# A two-helix binding face against a cupin domain

The target was a cupin domain-containing protein from Acetobacteraceae.

Target sequence: MDDVMIRSAASRSTKAAPASSFTGTVLQDSMATPQAPSRTSATLVTFTPGARTNWHTHKTRQVLVATQGTGMVQVKDKPPQVLRAGDVAVVPPGLVHWHGALAGHLFAHISFVETDGPDNTTWMQPVDEADYQAVAVLPKG

Starting minibinder: SEEERLTAQYRRELKAMKKAFDEYKEEFSPEEFYRLMKAIRFLLSELRKMKNPDQALIAKAEAFLAEVQAF

Predicted structure:
Amino acid sequence: MDDVMIRSAASRSTKAAPASSFTGTVLQDSMATPQAPSRTSATLVTFTPGARTNWHTHKTRQVLVATQGTGMVQVKDKPPQVLRAGDVAVVPPGLVHWHGALAGHLFAHISFVETDGPDNTTWMQPVDEADYQAVAVLPKG
Amino acid sequence: SEEERLTAQYRRELKAMKKAFDEYKEEFSPEEFYRLMKAIRFLLSELRKMKNPDQALIAKAEAFLAEVQAF
């Protein structure tokens, strides 16, 4: 019996994220699943350029650790914020938000959530292409 | 058509990934290479499933995947 469990990058399976909840090509690798009493869920999420989540909320906070490329997170009715490799975004529970790659950039992050059951996430509408294009480039000036 | 729209999307995505690879490959971690290869393989699978696949784009994606694998 090992004291530590190693889950190598090569052994993780990759699944496409559902088109009902994401725009563009998004790939998900499960890194850690909840095992009682732990509620930790960690997923590596890779967004091809232009890809992003729908608007959504979580019952618990979502922690996004950017690992590659450049992306963006935006809370509804607030200015978007850029995420670069090494940056961390902490989204409080209940805030409607989206995140994904900047136009022309590949972006990857690890998503951590504390899951309290199967309905932790409420998925809403896609981010309109016009709204995405208005924010998914770096601000001028 | 929907397949034409997806093909254009995948072409843009492959181009962006190739640019990122050319610019930053010396700094990629093993996980970053793995993620890139997985994304290319996914796009190849989707292109090959199409009713009328863009063979030139498939060839470009195959060449890109081989380039990444050999690096």

All complexes were modeled, so structures and binding outcomes alike are predictions rather than measurements.

## Helix 1 and the target's loops

The first mutant carried A16->I, at a binder alanine that rested against target P49. Relative to the starting design, predicted binding was about unchanged, and the edit was set aside. Isoleucine still met P49, but the pose shifted and neighboring binder residues traded contacts, apparently for no net gain.

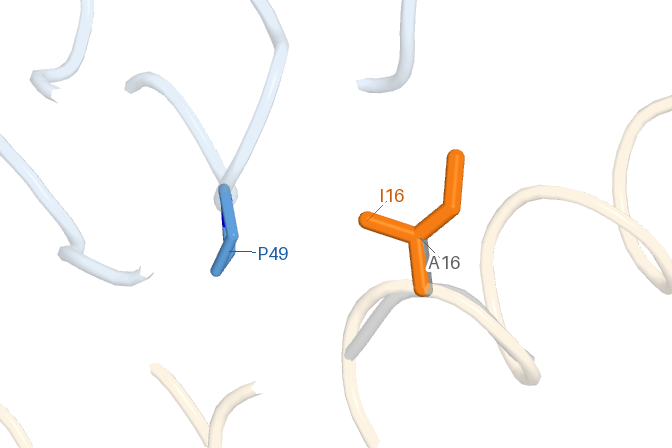
A16->I beside target P49, with the old side chain gray, the new one orange and the target blue. Dashes in these pictures mark polar contacts in a single prediction; only those that persist from model to model count as bonds in the text.

In Q9->Y+L43->Y, the original glutamine grazed target G24 and T25, and the leucine lay against T25. In the model, the pair appeared to leave the binder worse at binding, and it was dropped. No reliable pose emerged. The rings may have crowded the T25 loop, though neither was tested alone.

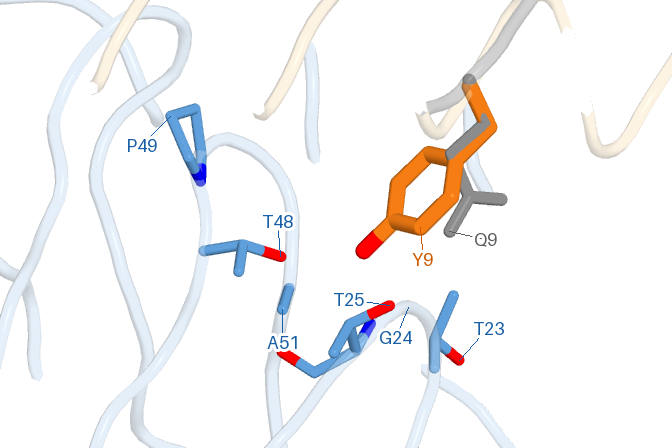
Q9->Y overlaid on the earlier pose, near target G24, T25, T48 and P49.

A20->E replaced a helix 1 alanine that had no lasting contact with the target. The edit made a far stronger predicted binder, which became the working design. Glutamate lay against target H105 and hydrogen-bonded to it and to the backbone of L106. A longer, polar side chain probably engaged a loop that alanine could not reach.

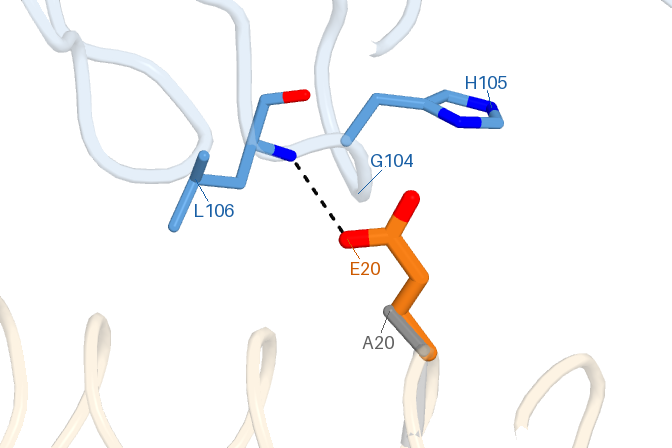
A20->E beside target G104, H105 and L106.

## Helix 2 across the target's strands

R35->N+A39->V altered helix 2. The arginine had formed a salt bridge with target D29, hydrogen-bonded to T46 and touched Q68, while the alanine only brushed L27, T48 and L106. Relative to the working design, predicted binding improved, and both edits were carried forward. Asparagine hydrogen-bonded to target T46 and Q68, and valine added a light touch on T46. Either polar pairing or better filling of space could have helped.

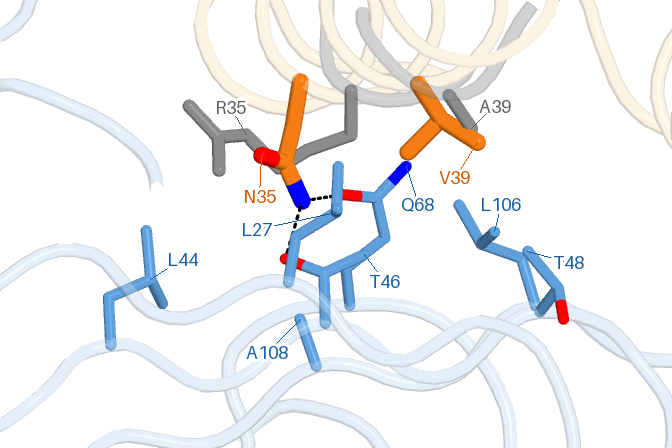
R35->N+A39->V among target L27, T46, T48, Q68 and L106.

Y34->R removed a ring that leaned on target A9. The modeled binder appeared no better or worse, so tyrosine stayed. Arginine scarcely reached A9, but binder E31 gained a salt bridge with target R12, perhaps offsetting the lost packing.

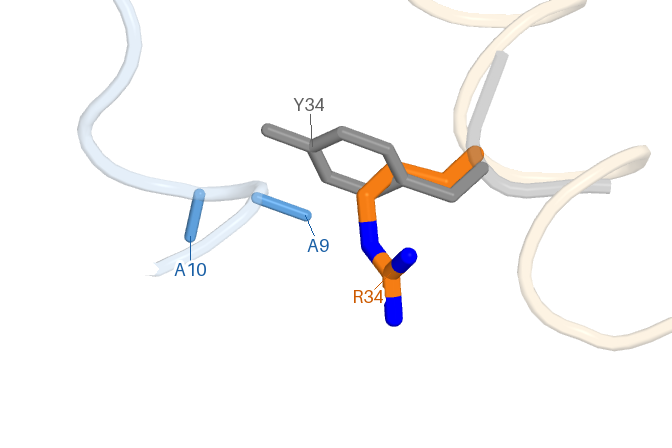
Y34->R next to target A9 and A10.

A16->V+E20->W+L36->Q+K38->R spanned both helices. Binder A16 had touched target P49, E20 had held H105 and L106, L36 had grazed Q68, and K38 had met T14 and paired with D29. The combination left a far weaker predicted binder and was discarded. Valine added target G104, glutamine brushed L106, and arginine kept the salt bridge while hydrogen-bonding to T14. Tryptophan met H105 without glutamate's hydrogen bonds, and binder N35 lost its bond to target T46. Those losses may have mattered, but no single edit could be blamed.

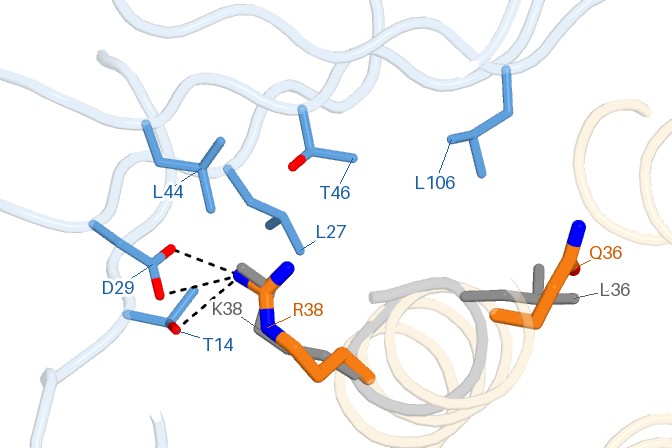
K38->R+L36->Q near target T14, L27, D29 and L106.

Q9->Y+Y34->G+K38->I+F42->E replaced, in order, a hydrogen-bond partner of target T25, a ring on A9, a lysine at T14 and D29, and a ring over target A16, T25 and L27. Predicted binding deteriorated sharply, and the working design stood. The mutant could not be placed with confidence. Plausible costs included removing a salt bridge, putting a charge on a largely nonpolar patch and loosening the helix with glycine.

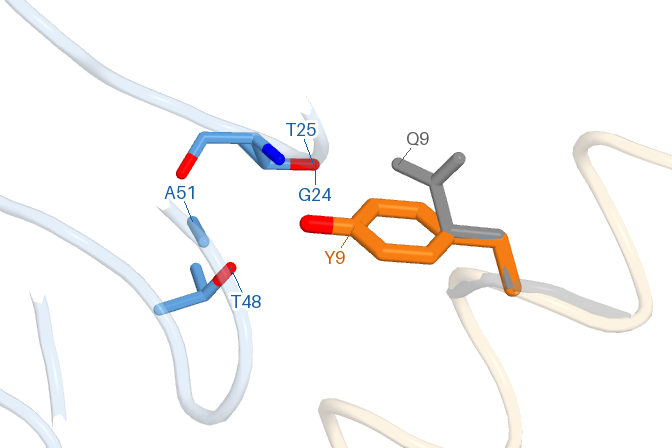
Q9->Y overlaid on the earlier pose, near target G24, T25, T48 and A51.

L43->I moved the branch point of a side chain that touched target T25. In the model, the binder appeared to bind about as well, and leucine was retained. Isoleucine made no persistent contact, suggesting that leucine's contact had contributed little.

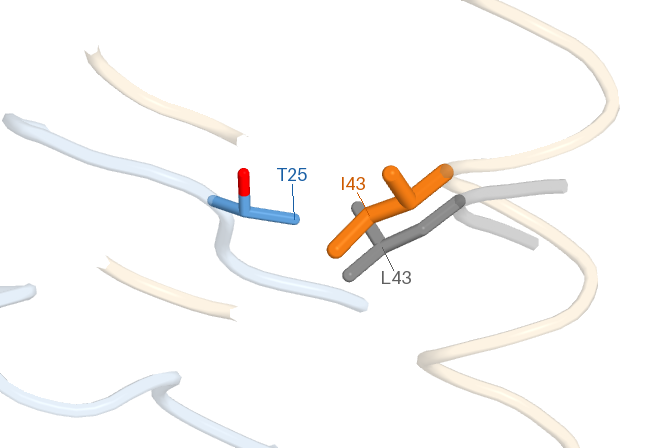
L43->I beside target T25.

N35->R restored arginine where asparagine had hydrogen-bonded to target T46 and Q68. This left an equally good predicted binder, and asparagine stayed. Arginine touched both residues and regained the salt bridge to D29, but sat near the like charge of target R12, so attraction and repulsion may have balanced. Because the reversal cost little, A39->V seemed the likelier source of the earlier paired gain.

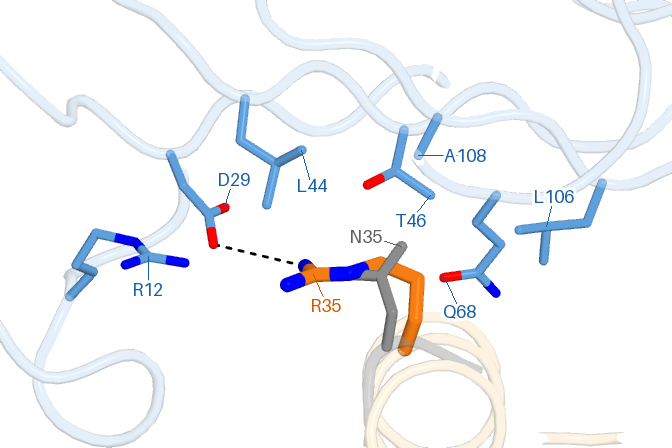
N35->R among target R12, D29, T46 and Q68.

## Around target T25 and H105

F42->I exchanged the ring covering target A16, T25 and L27 for a smaller, branched side chain. Relative to the working design, predicted binding deteriorated, and phenylalanine was kept. Isoleucine touched target T14 and L27 but left A16 and T25, suggesting that the patch needed the breadth of a ring.

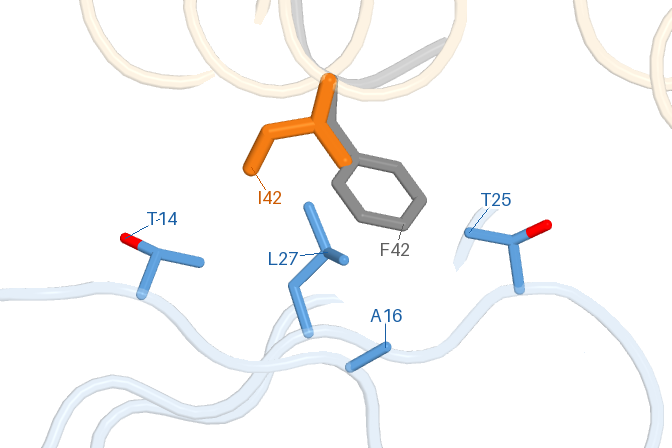
F42->I against target T14, A16, T25 and L27.

E13->R+E20->I removed two glutamates from helix 1. Binder E13 had hydrogen-bonded to target T25, including its backbone, and to T48, while E20 had bonded to H105 and L106. The modeled mutant appeared far worse at binding and was dropped. It gave no dependable pose. Arginine cannot replace a carboxylate as a hydrogen-bond acceptor, and isoleucine's side chain forms no such bonds, so either edit could have contributed.

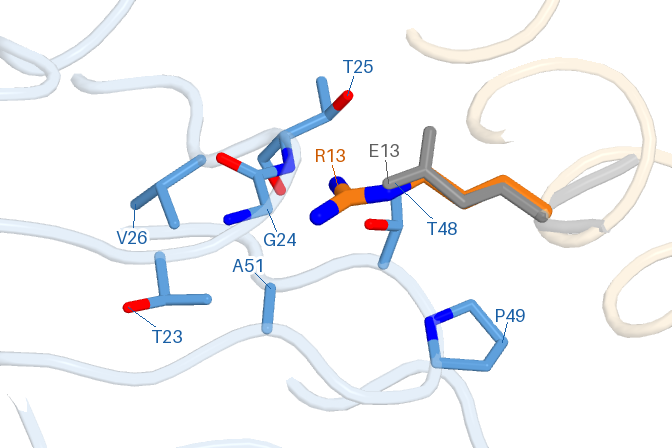
E13->R overlaid on the earlier pose, near target G24, T25, T48 and P49.

E20->H changed only the glutamate bonded to target H105 and L106. It left a binder predicted to be equally good, and glutamate stayed. Histidine lay against both residues without those hydrogen bonds, and binder Y24 also came to touch H105. Packing across this loop apparently could substitute for bonding to it.

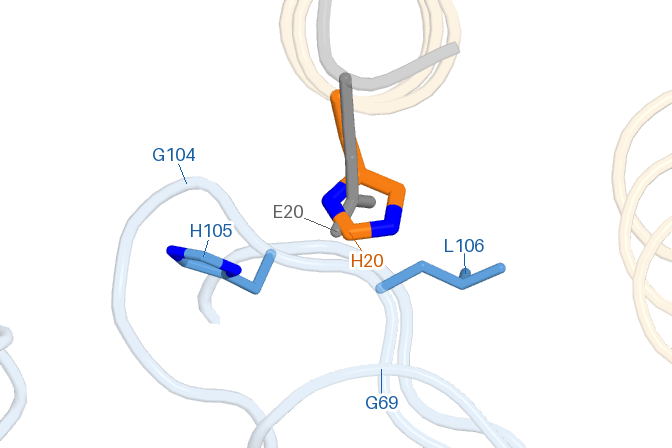
E20->H beside target G69, G104, H105 and L106.

F33->K+Y34->R+F42->Y+L43->I lay wholly in helix 2. Binder F33 had no stable target contact, Y34 met target A9, F42 covered target A16, T25 and L27, and L43 touched T25. Predicted binding improved, and this mutant became the working design. Tyrosine covered the same patch, arginine moved to target A10, and lysine and isoleucine made no lasting contact; binder M17 also reached target T48. Y34->R and L43->I had each been neutral alone, pointing to the other edits or to the combination, but the contacts did not clearly explain the gain.

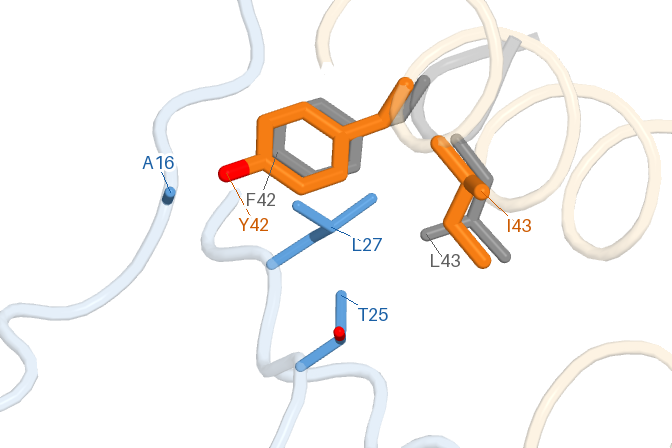
F42->Y+L43->I beside target A16, T25 and L27.

In Q9->N+A16->Y+E20->L+Y42->F, the glutamine had touched target G24 and hydrogen-bonded to T25, the alanine had met P49, the glutamate had held H105 and L106, and the tyrosine had covered target A16, T25 and L27. These edits left a weaker predicted binder and were not kept. The shorter asparagine lost contact, leucine retained only H105, the new tyrosine added G104, and phenylalanine preserved the ring contacts. Binder M17 also lost target T48 and L106. A looser hold on the T25 and H105 loops was a plausible cause.

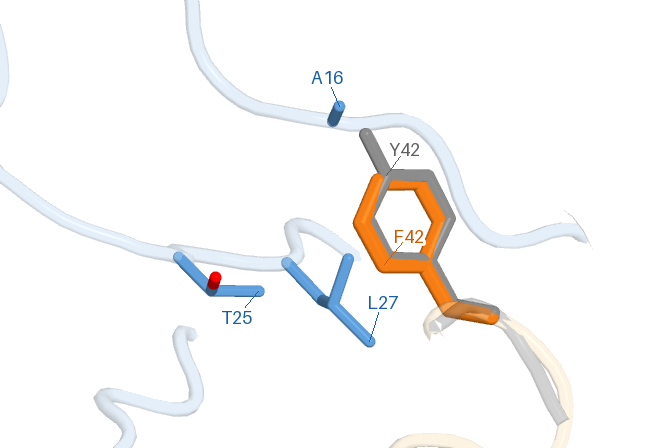
Y42->F over target A16, T25 and L27.

## The P49 loop and the helix at target A10

A16->Y+R34->W placed large rings where the binder had touched target P49 and A10, respectively. Relative to the working design, predicted binding persisted about unchanged, and neither edit was adopted. Tyrosine reached target G104 as well as P49, and tryptophan stayed on A10. Both positions seemed to accommodate bulk without profiting from it.

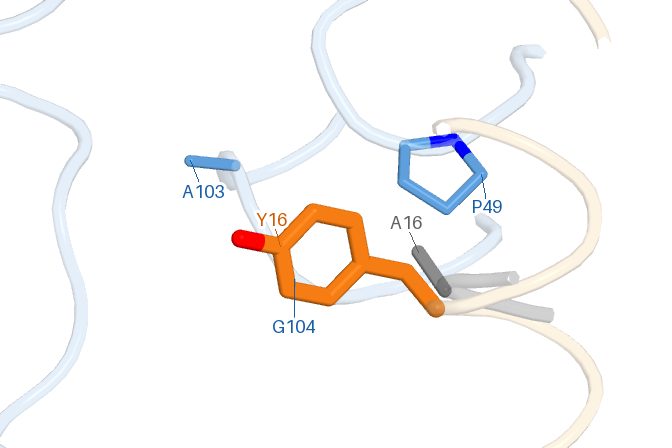
A16->Y near target P49, A103 and G104.

E13->T+F28->L+R34->Y+Y42->S replaced the glutamate bonded to target T25 and T48, a loop residue that grazed Q68, the arginine on A10, and the ring over target A16, T25 and L27. In the model, the binder appeared worse at binding, and the working design stood. Threonine merely touched T48, leucine lost contact, tyrosine met A9 and A10, and serine reached only L27. The short side chains at binder positions 13 and 42 were the likeliest causes, although neither was isolated.

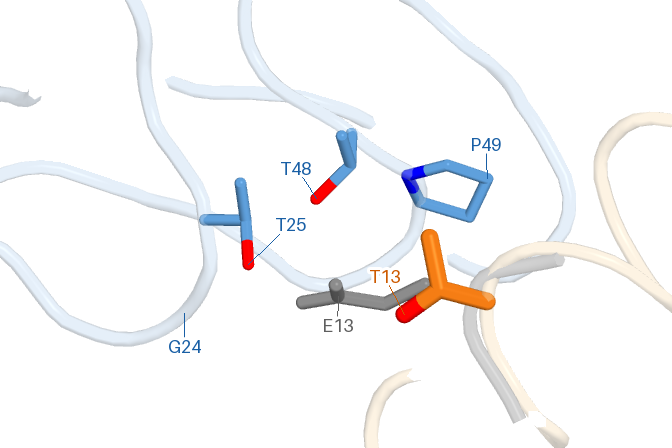
E13->T among target G24, T25, T48 and P49.

In M17->R+E20->H+E32->Q+R34->F, the methionine had nestled among target T48, P49 and L106. Binder E20 had held target H105 and L106, E32 had touched Q68 and bonded to it through backbone, and R34 had met A10. The edits left a far weaker predicted binder and were rejected. No trustworthy pose was obtained. Since E20->H and several edits at position 34 had been tolerated, suspicion fell on the charge introduced at methionine's packing site, though E32->Q could not be excluded.

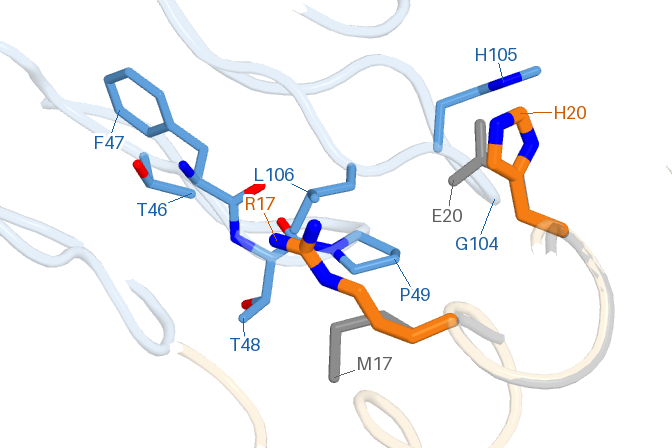
M17->R+E20->H overlaid on the earlier pose, near target T48, P49, H105 and L106.

## The whole interface

The best design carried A20->E+F33->K+Y34->R+R35->N+A39->V+F42->Y+L43->I and was predicted to bind far better than the start, with a confidently modeled interface.

Final sequence: SEEERLTAQYRRELKAMKKEFDEYKEEFSPEEKRNLMKVIRYILSELRKMKNPDQALIAKAEAFLAEVQAF

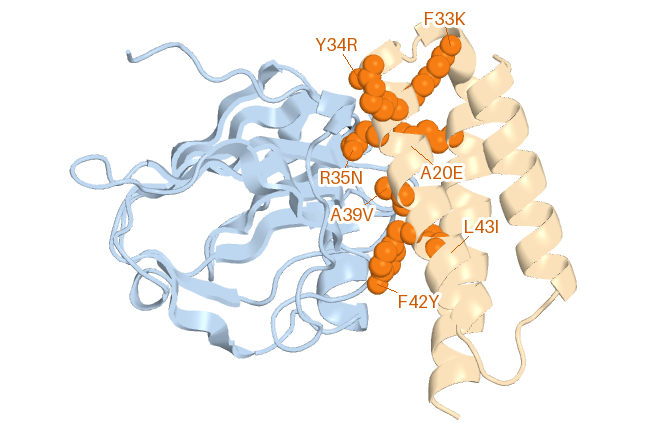
The final complex, with the target pale blue, the binder pale orange and side chains that differ from the start as orange spheres.

On binder helix 1, the predictions most clearly favored a side chain at position 20 that engaged both target H105 and L106, as glutamate and histidine did. Evidence from combined edits also supported a hydrogen-bond acceptor such as E13 for target T25 and T48, a nonpolar M17 among T48, P49 and L106, and a polar Q9 long enough to reach T25.

On helix 2, they favored an aromatic ring at position 42 over target A16, T25 and L27, and probably valine at 39 beside L27. Position 35 accepted asparagine or arginine, and K38 supplied a positive partner for target D29, though its worth was never tested alone. Binder positions 16 and 34 tolerated varied side chains, and 43 took leucine or isoleucine. The predictions argued against removing the ring at 42 and, less directly, against shortening or reversing the charge of E13, charging position 17, or placing a hydrophobic side chain at 20.